The target is a PqqD family protein from Bacteroidota.

Target sequence: MNLKWQINPEVLSSKIDEEAILMSFEAESYFGLDPVGSRIWELLSKTPVTADELVVHLMEEYEVNEATCREDVQRFIDDMLAKKLIQQVPVSA

Starting minibinder sequence: SNNEPVSKEELNKLLDEYMEEVYKNIPNTESIEGERVEELSPDRLRERLRRLIEKAETQEQMREMREALRKYRNGLREFIARRKQQ

Predicted structure:
């Protein structure tokens, strides 16, 4: 899968004690991420990445099988996208 | 100044002032629980930030907390300014 994801640049964030707190102007709301979600947010903040790349990184850091990790990553991506906290990197035509 | 010691009293004062602006501008509805990402009400935001201030033990941690609170304050003020343009 070639889709790359990145943070929404309009979202403010700070990492405090291994957790991220996000402020979204668009949502007019705040969001808290758990430690795993905060790690994924950190990875997305550095460079656009695919779901496959996230799975590779997370399996290096957590004791989890690939199928479970992939399902968790996809669910997180879907949730963050629905909340407009991340966005797909535009594909050049 | 950036080299002055940061106290928990200063951090809690910043938090109190920030939360007063949050309560004026963000509805205090109930939080929406999620597995890895949770939408936070102002009450839950205040509780979490207060707890994180109390857990800070080093000057580095306290300065990082102050920087975060200032960032959130500036962001909220920018949000308020955008809303007035609408």

All structures here were computed, so every effect on binding is a prediction rather than a measurement.

## Mutant 1: G75->M and R82->K

Predicted affinity following G75->M and R82->K, both in the binder's third helix, decreased relative to the starting design. Methionine pressed against target L12 and M23, which glycine had only grazed, while lysine traded a salt bridge to target E10 for contact with target F25. Crowding or the lost bridge could have been responsible, and neither swap was kept.

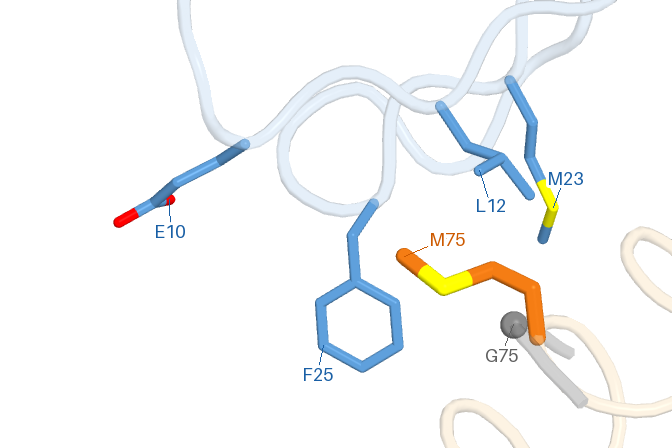
G75->M near target E10, L12, M23 and F25, with the old side chain gray, the new one orange and target residues blue. Dashes in these pictures mark polar contacts in a single prediction; the text counts only contacts that most of the models share.

## Mutant 2: N25->F

The N25->F mutant's modelled engagement with the target likely remained steady. Neither residue made lasting target contact from this spot in the first helix, so the ring apparently had nothing to grip. Asparagine stayed.

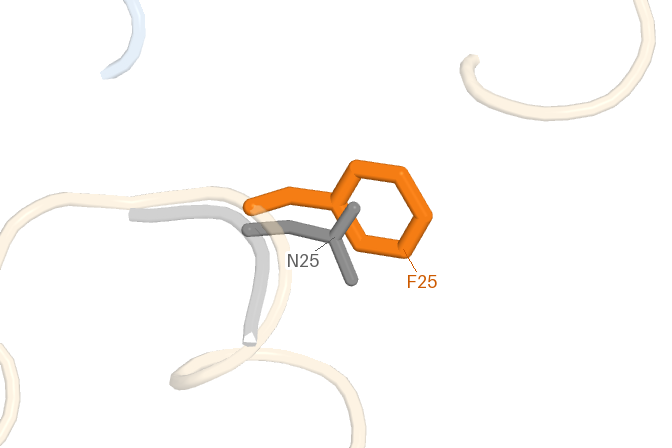
N25->F, with no target residue close enough to show.

## Mutant 3: V37->L

In the prediction, V37->L appeared to be neutral. On the binder's strand, valine nestled among target F31, L33, D79, M80 and K83. Leucine reached target F76 and L85 but left K83, a seemingly even exchange that was not adopted.

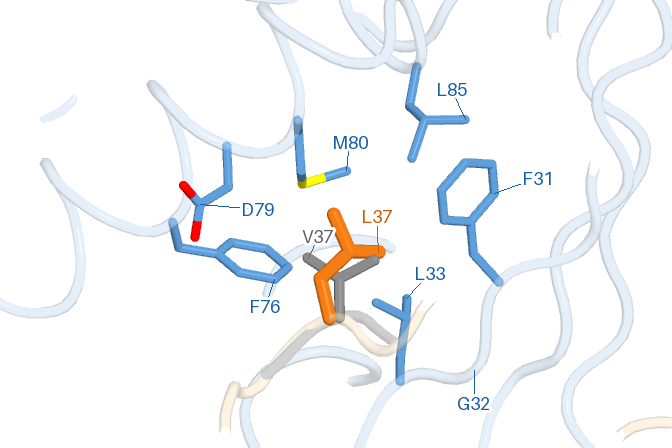
V37->L among target F31, L33, F76, D79, M80 and L85.

## Mutant 4: R36->L

With R36->L, predicted affinity was retained. This loop arginine had formed salt bridges with target D34 and D72 and a backbone hydrogen bond with D34; leucine touched only target F76. A close approach of like charges between binder E35 and target D72 also vanished, perhaps offsetting those losses. Arginine stayed.

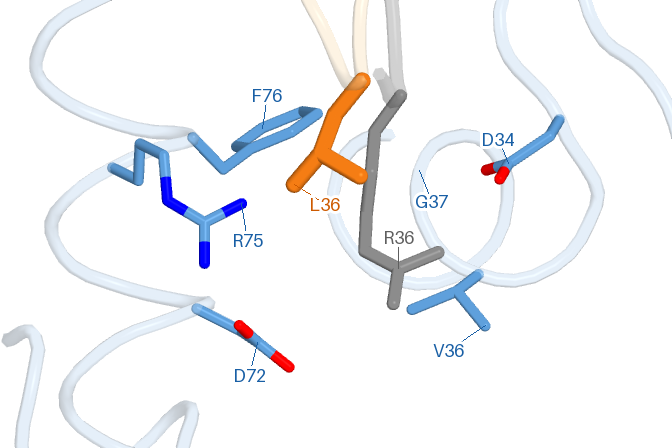
R36->L beside target D34, D72 and F76.

## Mutant 5: R36->Y and E38->Q

R36->Y and E38->Q produced computed binding equivalent to the starting design's. Tyrosine replaced the salt bridges with a hydrogen bond to target D72 and lay against target R75 and F76. On the strand, glutamine preserved the backbone hydrogen bond to target G32. The pair was set aside.

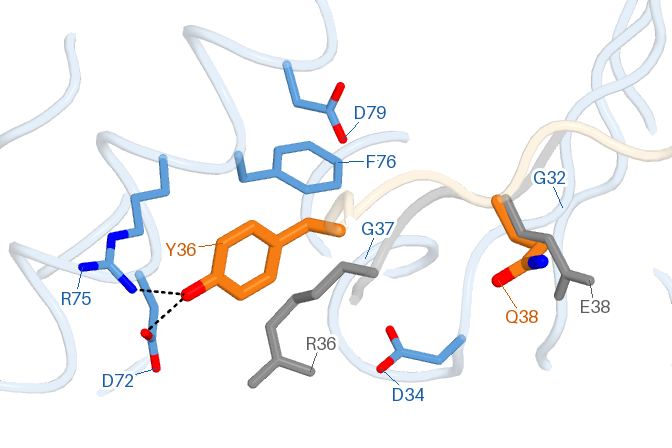
R36->Y and E38->Q with target G32, D34, D72, R75 and F76.

## Mutant 6: F79->M

Predicted affinity increased following F79->M in the third helix. Phenylalanine had touched target F25 and E28; methionine also reached target M23, perhaps because a flexible chain fitted better than a rigid ring. Binder R83 gained a salt bridge to target E28, though that had also appeared in neutral mutants. This became the best design so far.

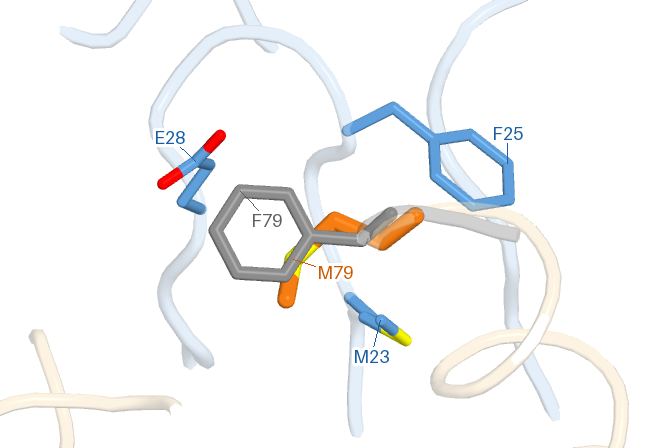
F79->M against target M23, F25 and E28.

## Mutant 7: G75->P

The G75->P mutant's modelled engagement likely faded. Proline made fuller contact than glycine with target L12, M23 and F25, but binder R82 lost its bridge to target E10. Proline cannot donate a backbone hydrogen bond and may have distorted the helix where it ran close to the target. Glycine stayed.

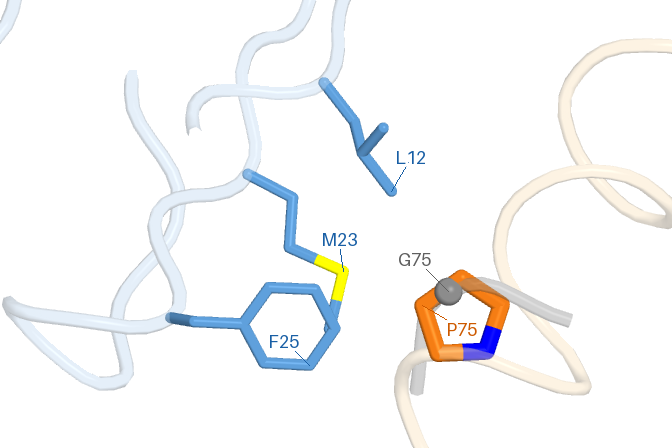
G75->P facing target L12, M23 and F25.

## Mutant 8: Y18->F and R48->M

Together, Y18->F and R48->M appeared to boost predicted binding. In the first helix, phenylalanine gave up tyrosine's hydrogen bond to target Y30 but still leaned on that residue. In the second, methionine exchanged a salt bridge with target E19 for packing against E19 and G32, while staying against target I21. Binder Y72 also gained contact with target Y30.

A snugger nonpolar fit may explain the gain, though neither swap was tested alone. Both joined F79->M in the best design so far.

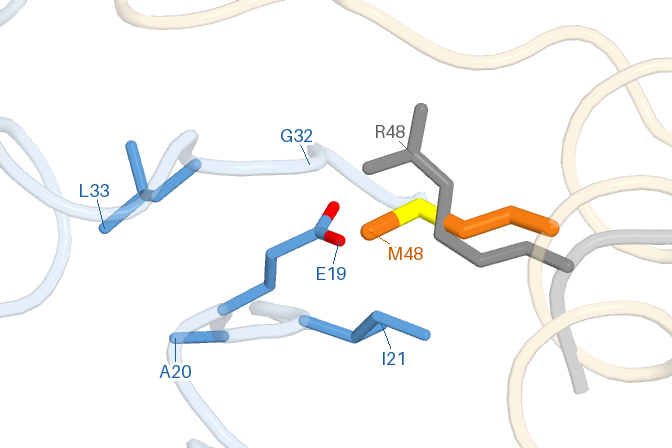
R48->M near target E19, I21 and G32.

## Mutant 9: F18->W

F18->W retained the predicted affinity of the best design so far. Tryptophan rested on target Y30 as phenylalanine had, while binder V22 gained contact with Y30 and binder Y72 lost it. The larger ring seemed only to redistribute the packing and was not kept.

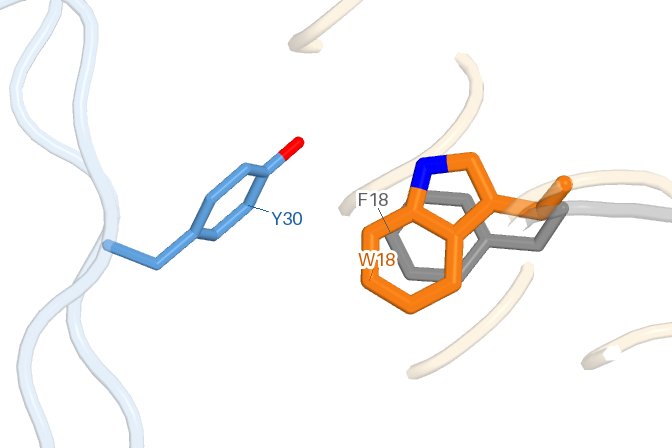
F18->W beside target Y30.

## Mutant 10: L76->F and E78->I

L76->F and E78->I in the third helix produced much looser predicted binding. Position 76 still only skimmed target M23 and Y30, and position 78 still met target F25. Binder I26 lost touch with target Y30, but the contacts hardly explain so large a drop. Both swaps were discarded.

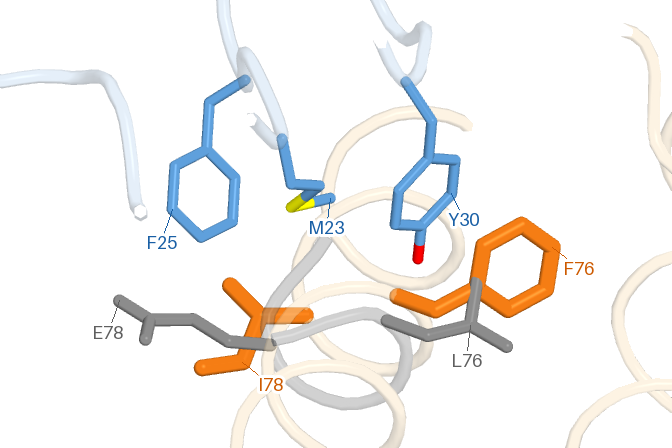
L76->F and E78->I with target M23, F25 and Y30.

## Mutant 11: E78->V

Computed affinity was maintained following E78->V, which was not carried forward. Valine lay against target F25 just as glutamate had. Tolerance of this branched, nonpolar residue suggests, without proving, that L76->F was the costlier swap in the previous mutant.

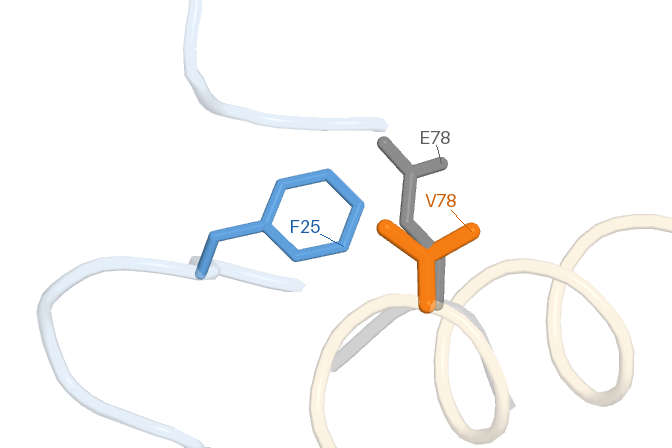
E78->V next to target F25.

## Mutant 12: L45->K

The L45->K mutant's modelled engagement likely faded sharply. From the second helix, leucine had touched both target I21 and Y30; lysine held only Y30, and several other contacts shifted. Placing a charge against this nonpolar patch was probably costly, and leucine stayed.

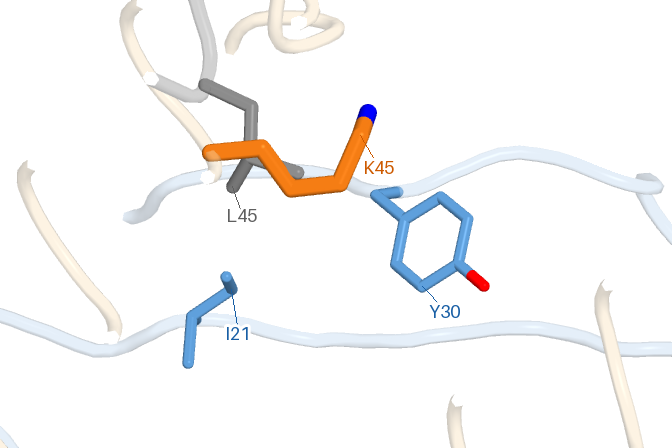
L45->K by target I21 and Y30.

## Mutant 13: V37->Y

V37->Y appeared neutral for predicted binding. Tyrosine kept valine's contacts with target D79 and M80 but lost F31, L33, F76 and K83. A new salt bridge from binder E39 to target K83 may have compensated. The swap was not adopted.

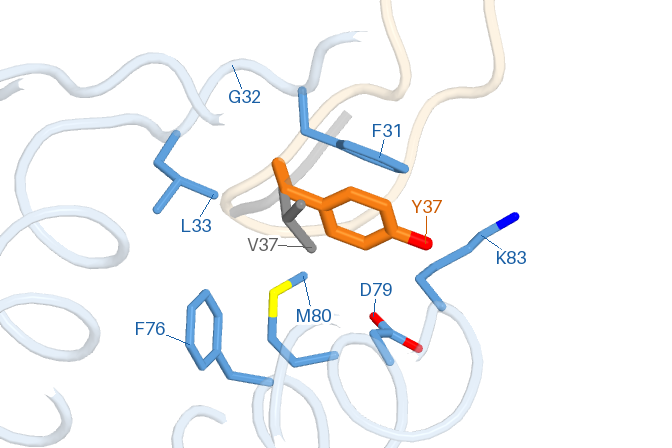
V37->Y with target F31, L33, F76, D79, M80 and K83.

## Mutant 14: I26->F and G75->M

With I26->F and G75->M, predicted affinity diminished greatly. The loop phenylalanine added target E28 to an existing contact with Y30, and methionine again pressed on target L12 and M23. Binder A68 parted from target I16, and binder Y72 lost its hydrogen bond to target Y30. Bulk at position 75 may have displaced the helix, although I26->F could have contributed. Neither was kept.

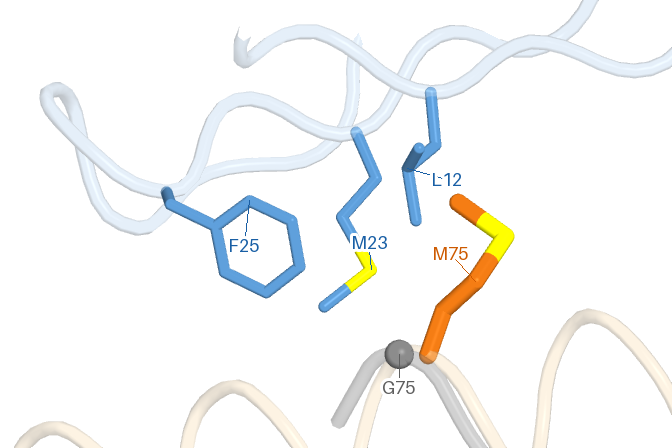
G75->M facing target L12, M23 and F25.

## Mutant 15: L45->D

Compared with the best design so far, L45->D produced far looser predicted binding and was dropped. The binder could not be placed reliably on the target, leaving its contacts unknown. A short, charged side chain presumably could not replace leucine against target I21 and Y30.

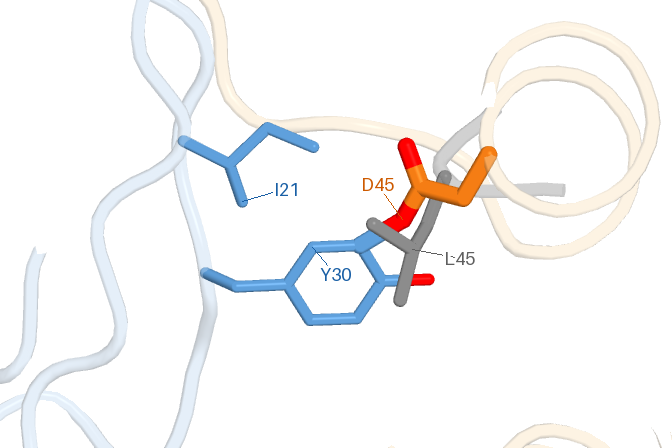
L45->D with target I21 and Y30.

## Mutant 16: R83->P

Predicted affinity decreased following R83->P, near the end of the third helix. Arginine had lain along target E28 and formed a salt bridge with it, whereas proline made no consistent contact. The lost pairing plausibly mattered, perhaps along with helix strain. Arginine stayed.

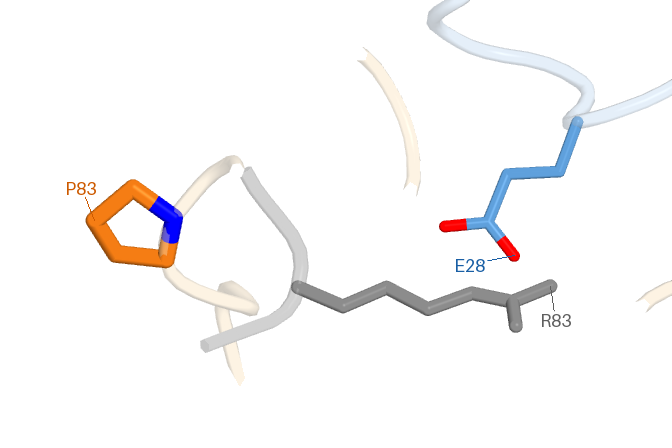
R83->P near target E28.

## Mutant 17: E38->L and R83->K

With E38->L and R83->K, modelled engagement likely faded. Leucine preserved the backbone hydrogen bond to target G32, and lysine the salt bridge to target E28. Only the contact between binder M48 and target G32 disappeared, so the cause remained unclear. Both swaps were dropped.

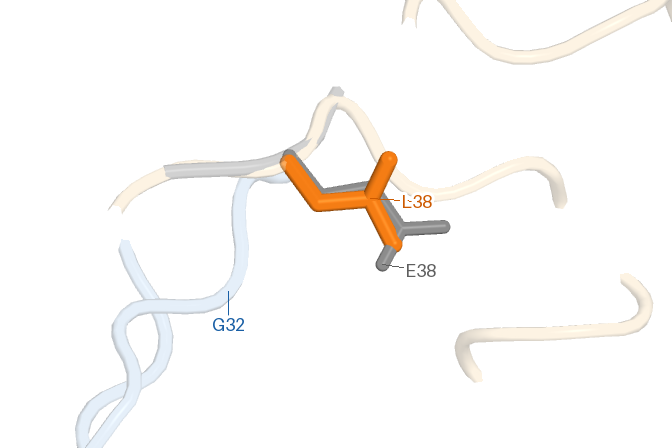
E38->L beside target G32.

## Mutant 18: L45->E and R83->V

L45->E and R83->V appeared to compromise predicted binding. Glutamate touched target Y30 but no longer I21, and valine scarcely reached target E28, with no charge to pair with it. Either loss could have contributed, and the pair was not kept.

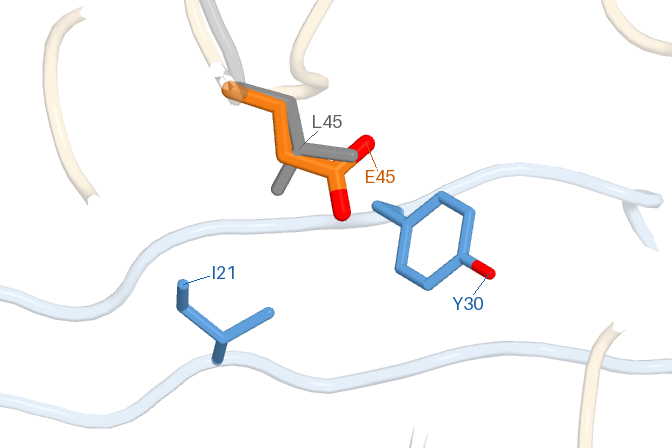
L45->E near target I21 and Y30.

## Mutant 19: E35->W and R83->H

With E35->W and R83->H, computed affinity diminished versus the best design so far. The loop tryptophan lay across target D72, R75 and F76, removing both glutamate's repulsion with D72 and its salt bridge with R75. Histidine lost the bridge to target E28. Their effects could not be separated, and neither was adopted.

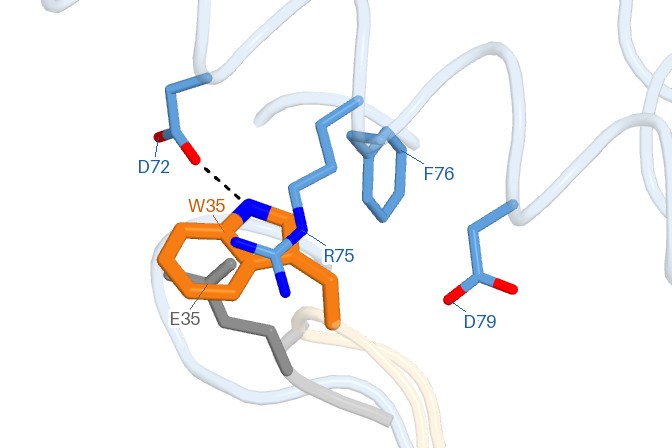
E35->W with target D72, R75, F76 and D79.

## The resulting design

The best design overall was mutant 8, carrying Y18->F, R48->M and F79->M. It was predicted to bind far better than the starting design, with a confidently modelled interface.

Final sequence: SNNEPVSKEELNKLLDEFMEEVYKNIPNTESIEGERVEELSPDRLREMLRRLIEKAETQEQMREMREALRKYRNGLREMIARRKQQ

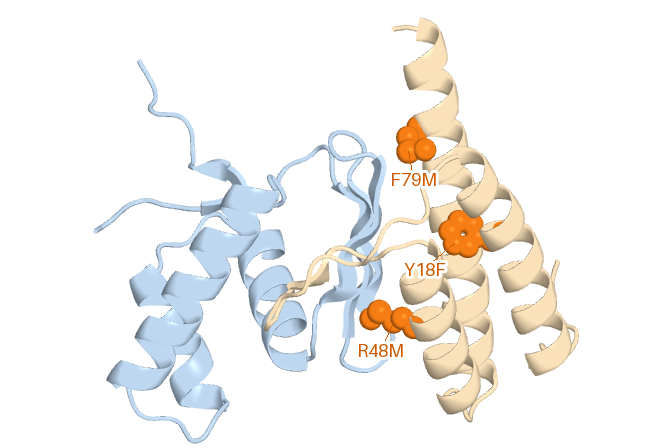
The final complex, with the target pale blue, the binder pale orange and the side chains from Y18->F, R48->M and F79->M as orange spheres.

## What this target wants

The predictions favor nonpolar side chains against target I21, M23 and Y30: leucine at binder position 45, flexible methionine at 79, and methionine at 48 together with an aromatic ring at 18. Binder Y72 adds packing and hydrogen bonds, while binder L52, M65 and A68 cover target I16, although those positions were never varied. The backbones of binder residues 36, 38 and 40 pair with target D34, G32 and Y30, and arginines at 82 and 83 complement target E10 and E28.

The predictions argue most clearly against a charge of either sign at binder position 45, and against proline at 75 or 83. With less certainty, because the swaps came in pairs, they favor keeping 75 small and avoiding a ring at 76. Binder positions 25, 36, 37 and 78 tolerated the single swaps tried, but gained no predicted affinity from them.